Mutating a minibinder against SsrA-binding protein

The target was SsrA-binding protein from Marinobacter nauticus.

Target sequence: MSKKKANAPTSNTIALNKKAKHEYHIEERFEAGLALLGWEVKSLRAGKAQLVDAYVLLKDGEAWLLGSHITPLNTASTHVIADPTRTRKLLLHAKEIAKIVGQVNQAGYTCIPLALYWKKNKVKCEIALVKGKKLFDKRATEKERDWNRQKQRIMREANT

Starting binder: GEEDLSEEEQAEIRAEAMRLLQKIVNSVEDPETLRFLEAVGRYLMAENPEEAERRGLGGIPEAAAAFLKLAKELGQRDMLEEMEEFYERVKAQQ

Co-folded model of the target and the binder:
């Protein structure tokens, strides 16, 4: 199993939500397809996408990507109405949607996109179930500090 | 008062706002109301310090009021209780 660089762009990466790991603890990740219009596919091949303010909503057994920005190319037909922030359908298995629905009902949980990327000439969106990172990290950090203090005390006593 | 919220508090309140948004969306059938809720979600996720009206809350107080109004119109007791609690939490931070 190869190791991925979380924040480094690769030839397959279109967009990253860099703020996600800074602000949230990631509980679980899912890989979704994305239902796209032709002009959107062309724009994504040119790397014209942003996820920074995007989020996920679930409705009637479907998942939707809101707030993602895909910038139309200058060559887009004048007959195409290109809404850069069009609400886009995420393509997930029903079991995955049901799991996410069950989890987002818990206080402090929400679902956000992490990345857009190419896989076998199809656009994929990695989404994640997340919660507040600072509260989680604070508890873990305090326990780790307590253990480190105890360990240092034991080592000092062993040396005397 | 004029209390500043920590980054941790702001993130927690925003995540709760998004959870409550999802809860209302689950109960709404009207397409116009759904489009409004989608716009609220975009507003909640956008970070815009120049447009912030509250101490780091941005548009969360307005969203909380809208959630409460919609919960009253939908008539669901459990939802109404959650929206009232959230509204009061957010109002106390102003």
């Amino acid at each position: 199993m190869s190791k991925k660089k979380a924040n480094a762009p690769t030839s397959n990466t279109i967009a990253l939500n860099k703020k996600a790991k800074h602000e949230y603890h990631i509980e679980e990740r899912f890989e979704a397809g994305l239902a796209l219009l032709g002009w959107e596919v062309k724009s994504l091949r040119a790397g014209k996408a942003q996820l920074v303010d995007a989020y996920v909503l679930l409705k009637d057994g479907e998942a939707w990507l809101l707030g993602s920005h895909i910038t139309p190319l200058n060559t887009a037909s004048t007959h195409v109405i290109a809404d850069p922030t069009r609400t886009r359908k995420l393509l997930l298995h029903a079991k995955e949607i049901a799991k996410i629905v069950g989890q987002v009902n818990q206080a402090g949980y929400t679902c956000i996109p992490l990345a857009l990327y190419w896989k076998k000439n199809k656009v994929k969106c990695e989404i994640a179930l997340v919660k507040g990172k600072k509260l989680f990290d604070k508890r873990a950090t305090e326990k780790e500090r307590d253990w480190n203090r105890q360990k240092q005390r034991i080592m000092r006593e062993a040396n005397t | 008062g004029e209390e500043d919220l920590s980054e941790e508090e702001q993130a927690e309140i925003r995540a709760e706002a998004m959870r409550l948004l999802q809860k209302i969306v689950n109960s709404v059938e009207d397409p116009e109301t759904l489009r409004f809720l989608e716009a609220v979600g975009r507003y909640l996720m956008a970070e815009n310090p120049e447009e912030a009206e509250r101490r780091g809350l941005g548009g969360i107080p307005e969203a909380a009021a809208a959630f409460l109004k919609l919960a009253k119109e939908l008539g669901q007791r459990d939802m109404l209780e959650e929206m009232e609690e959230f509204y009061e939490r957010v109002k106390a931070q102003q």

Nothing here was measured in the lab: the structures and the effects on binding are all computational predictions.

1. N26F ranked far worse than the starting design. Binder Asn26, in helix 1, had only grazed the target's Leu58, Lys59 and Asn105. The mutant could not be placed on the target with confidence, so its contacts are unknown, but a rigid aromatic ring may have been too bulky for this spot.

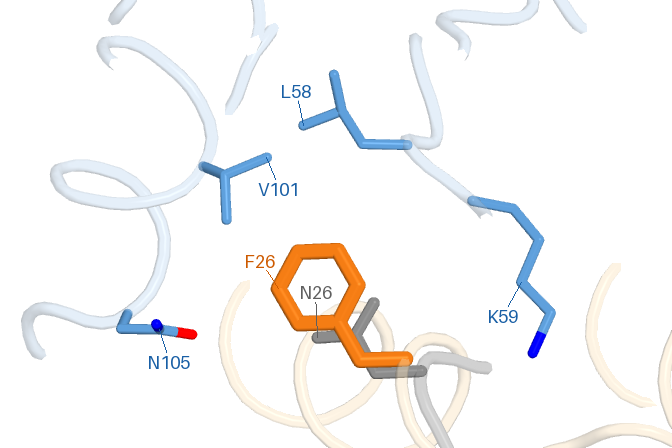
N26F near target Leu58, Lys59, Val101 and Asn105, with the old side chain gray, the new one orange and target residues blue. In every panel, a dashed line is a polar contact in that particular model; some don't hold up in repeat predictions, and the text doesn't count them.

2. With L34A+E47N, predicted binding was sharply reduced. Leu34 in binder helix 2 had rested against target Lys59, while the loop residue Glu47 sat near a like charge, target Glu23. No reliable pose emerged. Trimming the leucine plausibly cost more than removing the charge could repay, although neither mutation was tested alone.

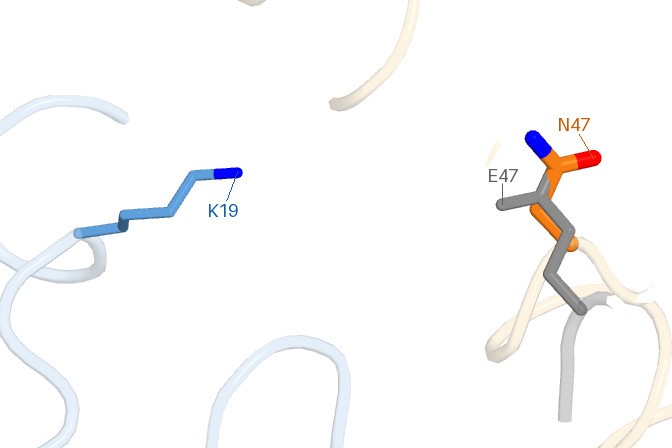
E47N beside target Lys19.

3. R19K+E47W was inferior to the start by the score. In binder helix 1, Arg19 had lain along target Asn105, Gln106 and Ala107, whereas the lysine packed on Gly108 in a shifted pose. Trp47 removed the like charge near target Glu23 but found no lasting contact, so its large ring apparently added little.

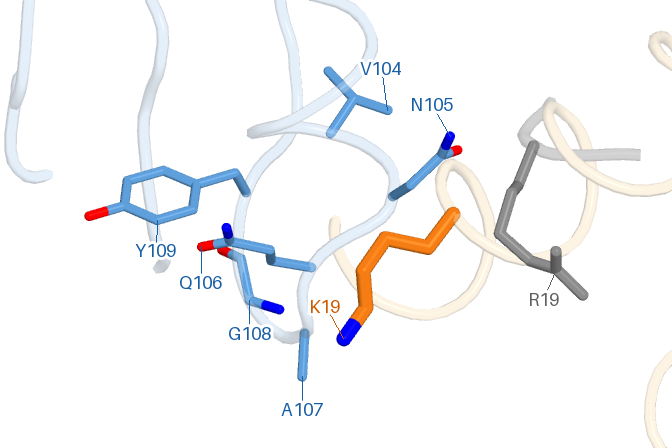
R19K against the target stretch from Val104 to Tyr109.

4. E7N+M18G ranked much worse and gave no trustworthy pose. Both positions are in binder helix 1, where Glu7 had merely brushed target Lys134 but Met18 had packed against Tyr55 and Thr110. Glycine removes that hydrophobic side chain and tends to destabilize helices, making M18G the likelier cause.

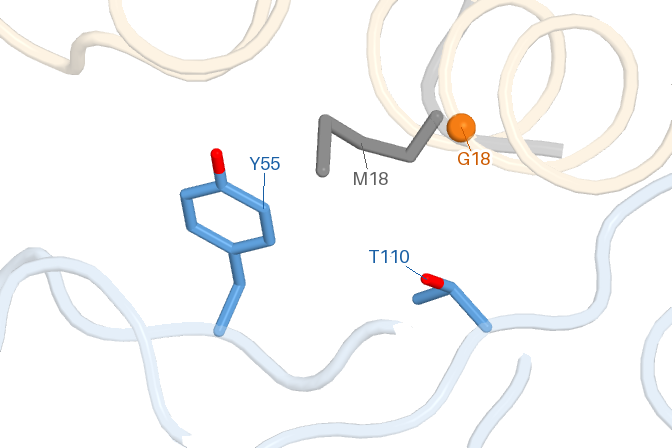
M18G with target Tyr55 and Thr110.

5. G41A greatly reduced predicted binding. Gly41 in binder helix 2 had been in faint contact with target Tyr55, and one added methyl group left the model without a convincing complex. Alanine usually suits a helix, so I would infer that there was no room for a side chain here.

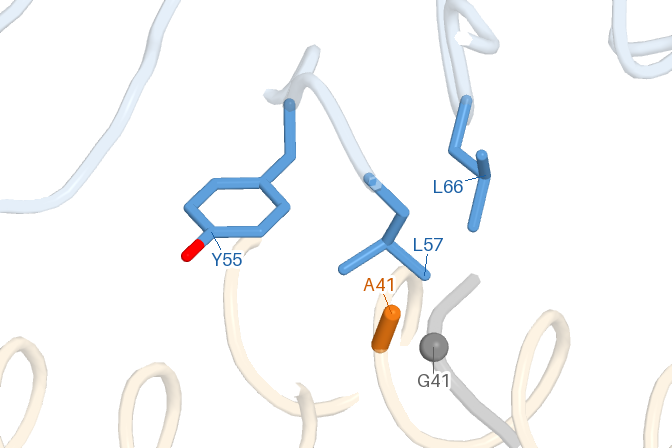
G41A near target Tyr55, Leu57 and Leu66.

6. S27A ranked better and became the running best. Ser27, at the end of binder helix 1, had hardly reached target Lys59, and the alanine made no consistent target contact. The contacts do not explain the gain, though alanine's stronger helix preference may have helped.

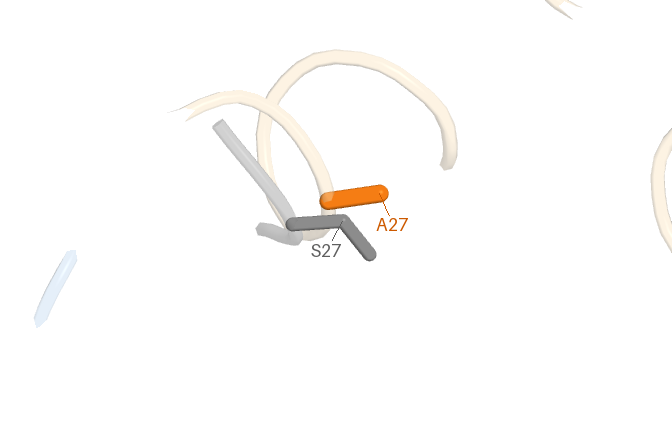
S27A, with no target residue close enough to be drawn.

7. G1D+Q22N was far inferior to the running best by the score. The binder's first residue had no stable target contact in either form. In helix 1, Gln22 had both packed on target Leu58 and hydrogen-bonded to its backbone, and the shorter asparagine kept only the bond. The pose moved, bringing binder Val25 onto Leu57 and Asn26 into a hydrogen bond with Leu58, but taking Ala11 off target Tyr24. Glutamine's extra reach probably mattered.

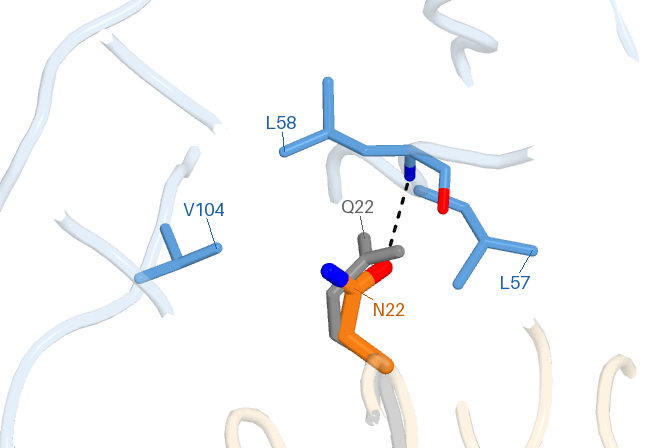
Q22N with target Leu57, Leu58 and Val104.

8. Q22D+V25L also ranked far worse, with no dependable pose. Binder Gln22 had engaged target Leu58, and Val25, a turn along helix 1, had packed on Lys59 and hydrogen-bonded to it through the backbone. Aspartate is short and lacks glutamine's side-chain hydrogen-bond donor, while leucine needs more space than valine. Either could have disturbed the fit along this target strand.

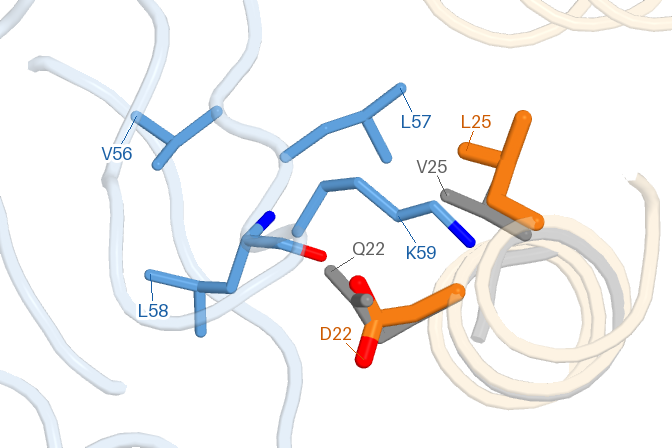
Q22D+V25L along target Val56, Leu57, Leu58 and Lys59.

9. Predicted binding was reduced by A46G. This binder loop position only skimmed target Asp53, whether as alanine or glycine. The pose shifted and binder Gln22 picked up packing on target Leu57, but the contacts offer no clear reason for the decline.

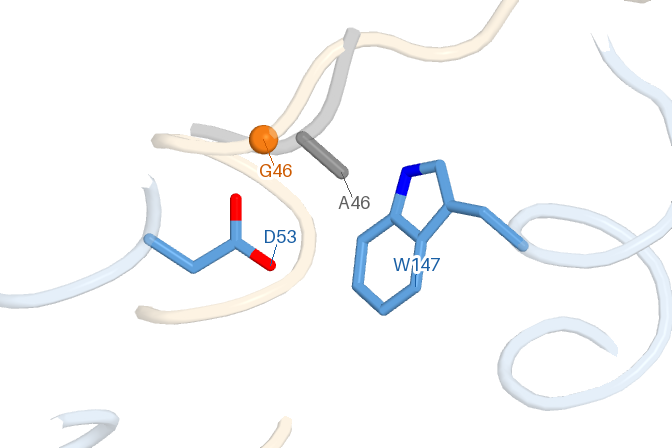
A46G near target Asp53 and Trp147.

10. A15L+R19V was superior by the score and became the new running best, with S27A retained. In binder helix 1, Ala15 had scarcely touched target Tyr24, Thr110 and Gly132, whereas leucine packed against Tyr24, Thr110, Val130 and Lys131. Val19 sat on target Gly108, as the arginine had in the preceding best. Binder Arg14 also gained a hydrogen bond to Tyr24 and Gln22 reached Val104, while Ala11 left Glu23. Filling a partly hydrophobic hollow with leucine is the natural explanation, but the valine's share was not separated out.

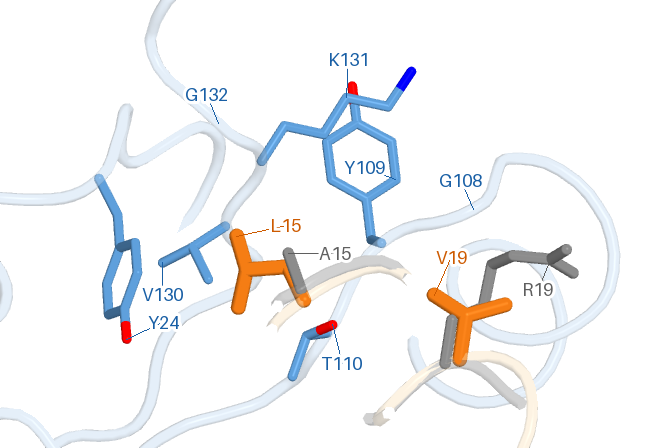
A15L+R19V with target Tyr24, Gly108, Thr110, Val130 and Lys131.

11. V25T+M45L ranked far worse. Binder Thr25 kept the contacts with target Lys59 and added Leu57. In helix 2, Met45 had packed on target Asp53 and Tyr55 and made a backbone hydrogen bond to Lys19, but leucine held only Tyr55. The shifted pose gained some helix 1 contacts yet lost others, including binder Leu15 on target Val130, and Arg42 stopped packing on Tyr55. Methionine's long, flexible chain may fit better than a branched one, though the polar Thr25 could also have contributed.

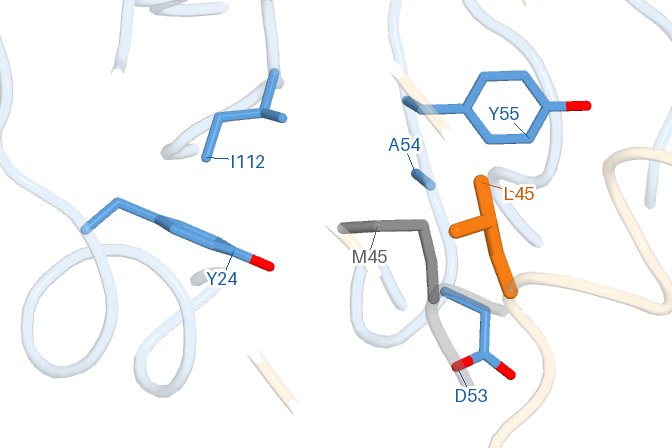
M45L among target Tyr24, Asp53, Ala54, Tyr55 and Ile112.

12. R42N+M45I, both in binder helix 2, reduced predicted binding. Arg42 had stretched across target Tyr55 and Gly67 and hydrogen-bonded to Thr85, while asparagine made hydrogen bonds only with Tyr55. Ile45 likewise kept just Tyr55. As the pose shifted, binder Arg14 traded its bond to target Tyr24 for a salt bridge with Asp53, and Glu38 lost its backbone bond to Tyr55. The shorter pair seemingly covered too little of this surface.

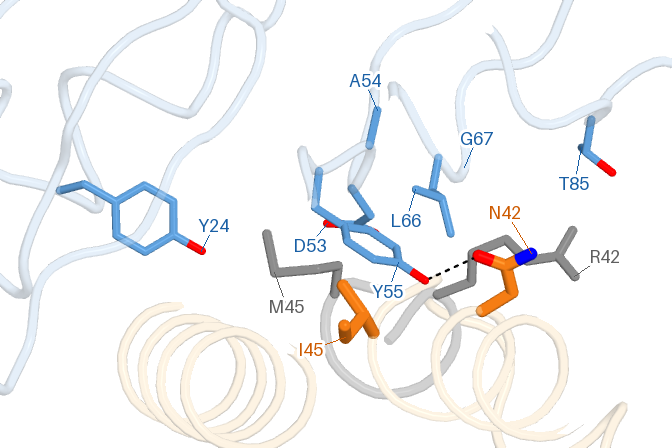
R42N+M45I with target Asp53, Tyr55, Leu66, Gly67 and Thr85.

13. By the score, L15T+L34D was greatly inferior, and its pose was too uncertain to read. Binder Leu15 had filled the site between target Tyr24 and Val130, and Leu34 had lain against Lys59. Both became smaller and more polar, probably giving up hydrophobic packing on both helices. Any attraction between aspartate and the target lysine did not rescue the pair.

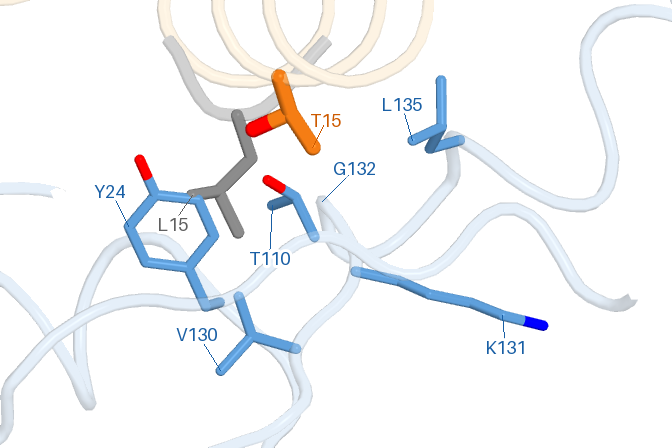
L15T with target Tyr24, Thr110, Val130 and Lys131.

14. L15F+A46G ranked well below the running best, a large drop. Binder Phe15 still packed on target Tyr24, Thr110 and Lys131, but exchanged Val130 for Gly132, and Gly46 stayed at the fringe of Asp53. The binder shifted, losing Arg14's bond to Tyr24, Val19's packing on Gly108 and Glu47's salt bridge to target Lys19. The ring may have been a poor shape for the hollow, but A46G had already been unfavorable alone.

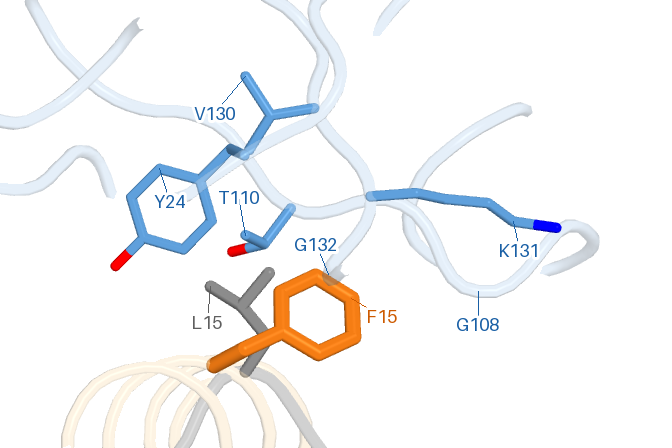
L15F with target Tyr24, Thr110, Val130, Lys131 and Gly132.

15. Predicted binding was reduced with L15Q. Glutamine kept much of the leucine's packing and added hydrogen bonds to target Thr110 and the backbone of Val130. However, it no longer packed on Val130, and the binder lost Arg14's bond to Tyr24 and Glu47's salt bridge. This single mutation suggests that the site prefers a nonpolar side chain, perhaps because the new bonds did not repay the cost of burying an amide.

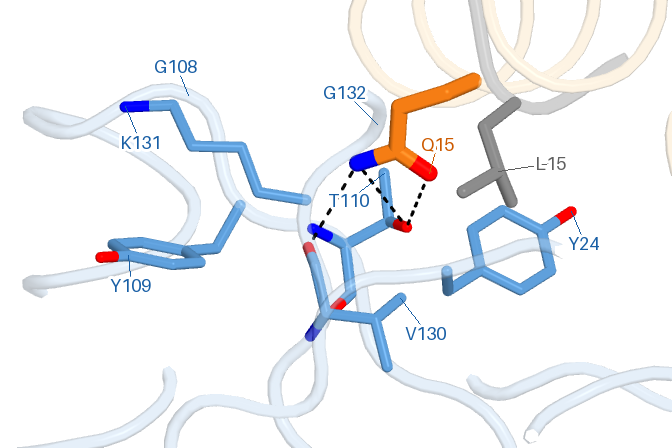
L15Q with target Tyr24, Thr110, Val130, Lys131 and Gly132.

16. N26M+E47S left predicted binding essentially unchanged, and the running best stayed. Binder Met26 replaced a hydrogen bond to target Asn105 with packing on Val101 and a backbone bond to Lys59. Ser47 gave up both the salt bridge to target Lys19 and the like charge near Glu23, and hydrogen-bonded to Asp53 instead. These exchanges, along with others elsewhere, seem to have balanced out. Flexible methionine was accommodated at position 26, where phenylalanine had fared badly in the starting design.

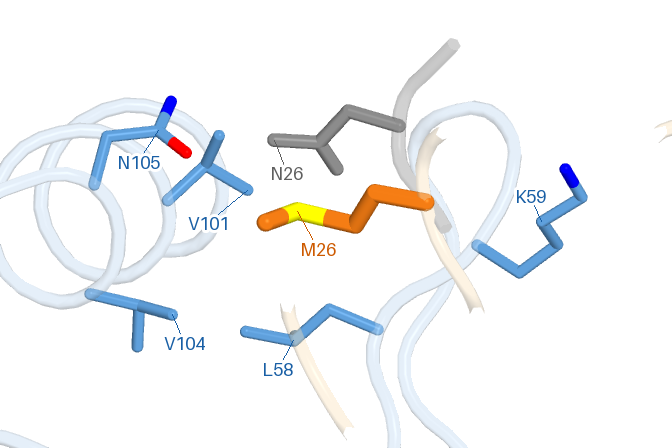
N26M near target Leu58, Lys59, Val101, Val104 and Asn105.

17. E12D+M18T, both in binder helix 1, ranked much worse. Glu12 had packed on target Gly132, which the shorter aspartate only grazed. Thr18 hydrogen-bonded to target Thr110 but lacked methionine's packing on it and on Tyr55. In the shifted pose binder Leu21 reached Tyr55, but Arg42 stopped packing there and Met45 came off Asp53. Lost reach is a plausible cause, and both new residues are also poorer helix formers.

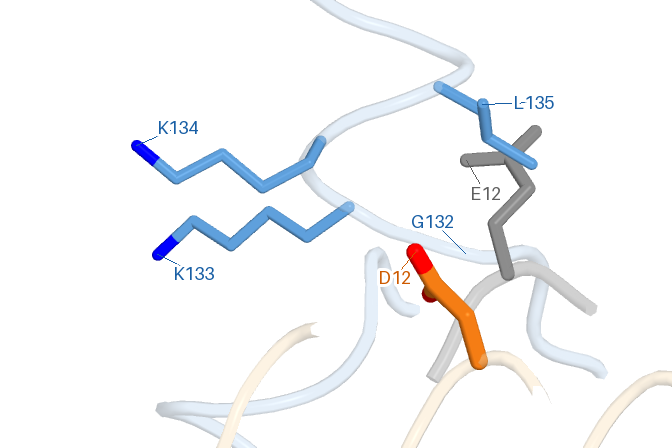
E12D beside target Gly132, Lys133, Lys134 and Leu135.

18. A46G+E47A improved predicted binding and was kept. In the binder loop, Gly46 still made only glancing contact with target Asp53, while Ala47 packed on it, giving up the salt bridge to Lys19 and the like charge near Glu23. Binder Leu21 gained packing on target Tyr55, Arg42 on Thr85 and Met45 on Ile112. A small neutral residue may let the loop settle against this acidic patch. A46G alone had hurt an earlier design, which points toward E47A or the combination, but E47A was never tested by itself.

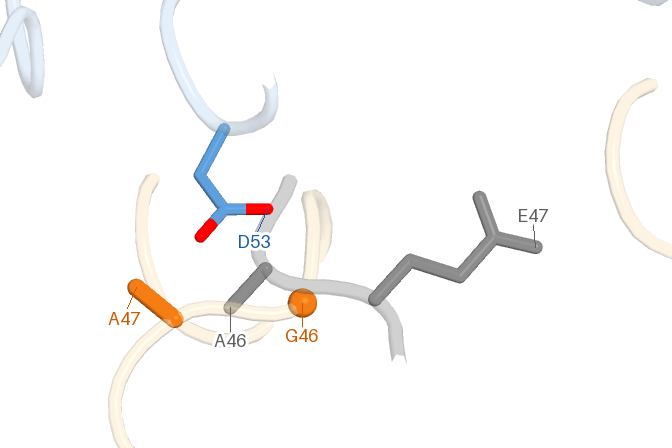
A46G+E47A beside target Asp53.

That last mutant was the best overall. It carried A15L+R19V+S27A+A46G+E47A, ranked far better than the start and had a confidently predicted interface.

Final binder: GEEDLSEEEQAEIRLEAMVLLQKIVNAVEDPETLRFLEAVGRYLMGANPEEAERRGLGGIPEAAAAFLKLAKELGQRDMLEEMEEFYERVKAQQ

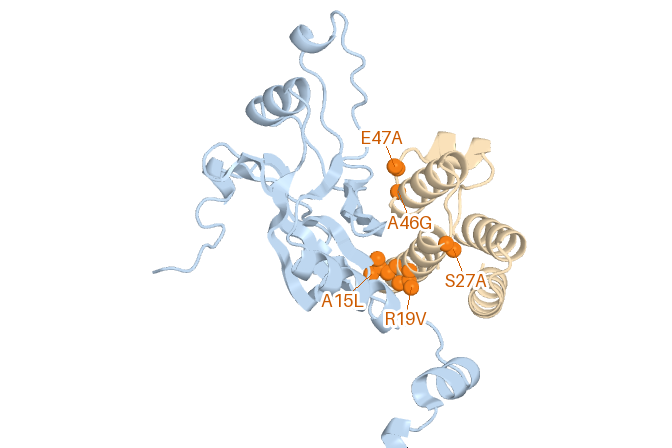
The final complex, with the target pale blue, the binder pale orange and the side chains that differ from the start as orange spheres.

For this target, the predictions favor a binder that covers Tyr55 from two helices. Binder Met18, Leu21, Arg42 and Met45 all packed on that ring, and Glu38 made a backbone hydrogen bond to it. Long, flexible side chains appear to suit positions 18, 42 and 45, and glycine was strongly preferred over alanine at 41. In the hollow formed by target Tyr24, Thr110, Val130 and Lys131, the favored residue at binder position 15 was leucine, with Glu12 and Arg14 making polar contacts nearby and Val19 resting on target Gly108.

Along target Leu57 to Lys59, the predictions favor a glutamine at binder position 22 that can both pack and hydrogen-bond, a compact valine at 25 and a hydrophobic leucine at 34. Near target Glu23 and Asp53, the best design had a small, uncharged binder residue at 47, paired with Gly46. Alanine was also favored at 27, with no steady target contact.

The predictions argue against a rigid ring at binder position 26, added bulk at 41, polar replacements for Leu15 and shorter side chains at 18, 22, 34, 42 or 45. That last group rests on paired mutations, so it is less certain for any one position.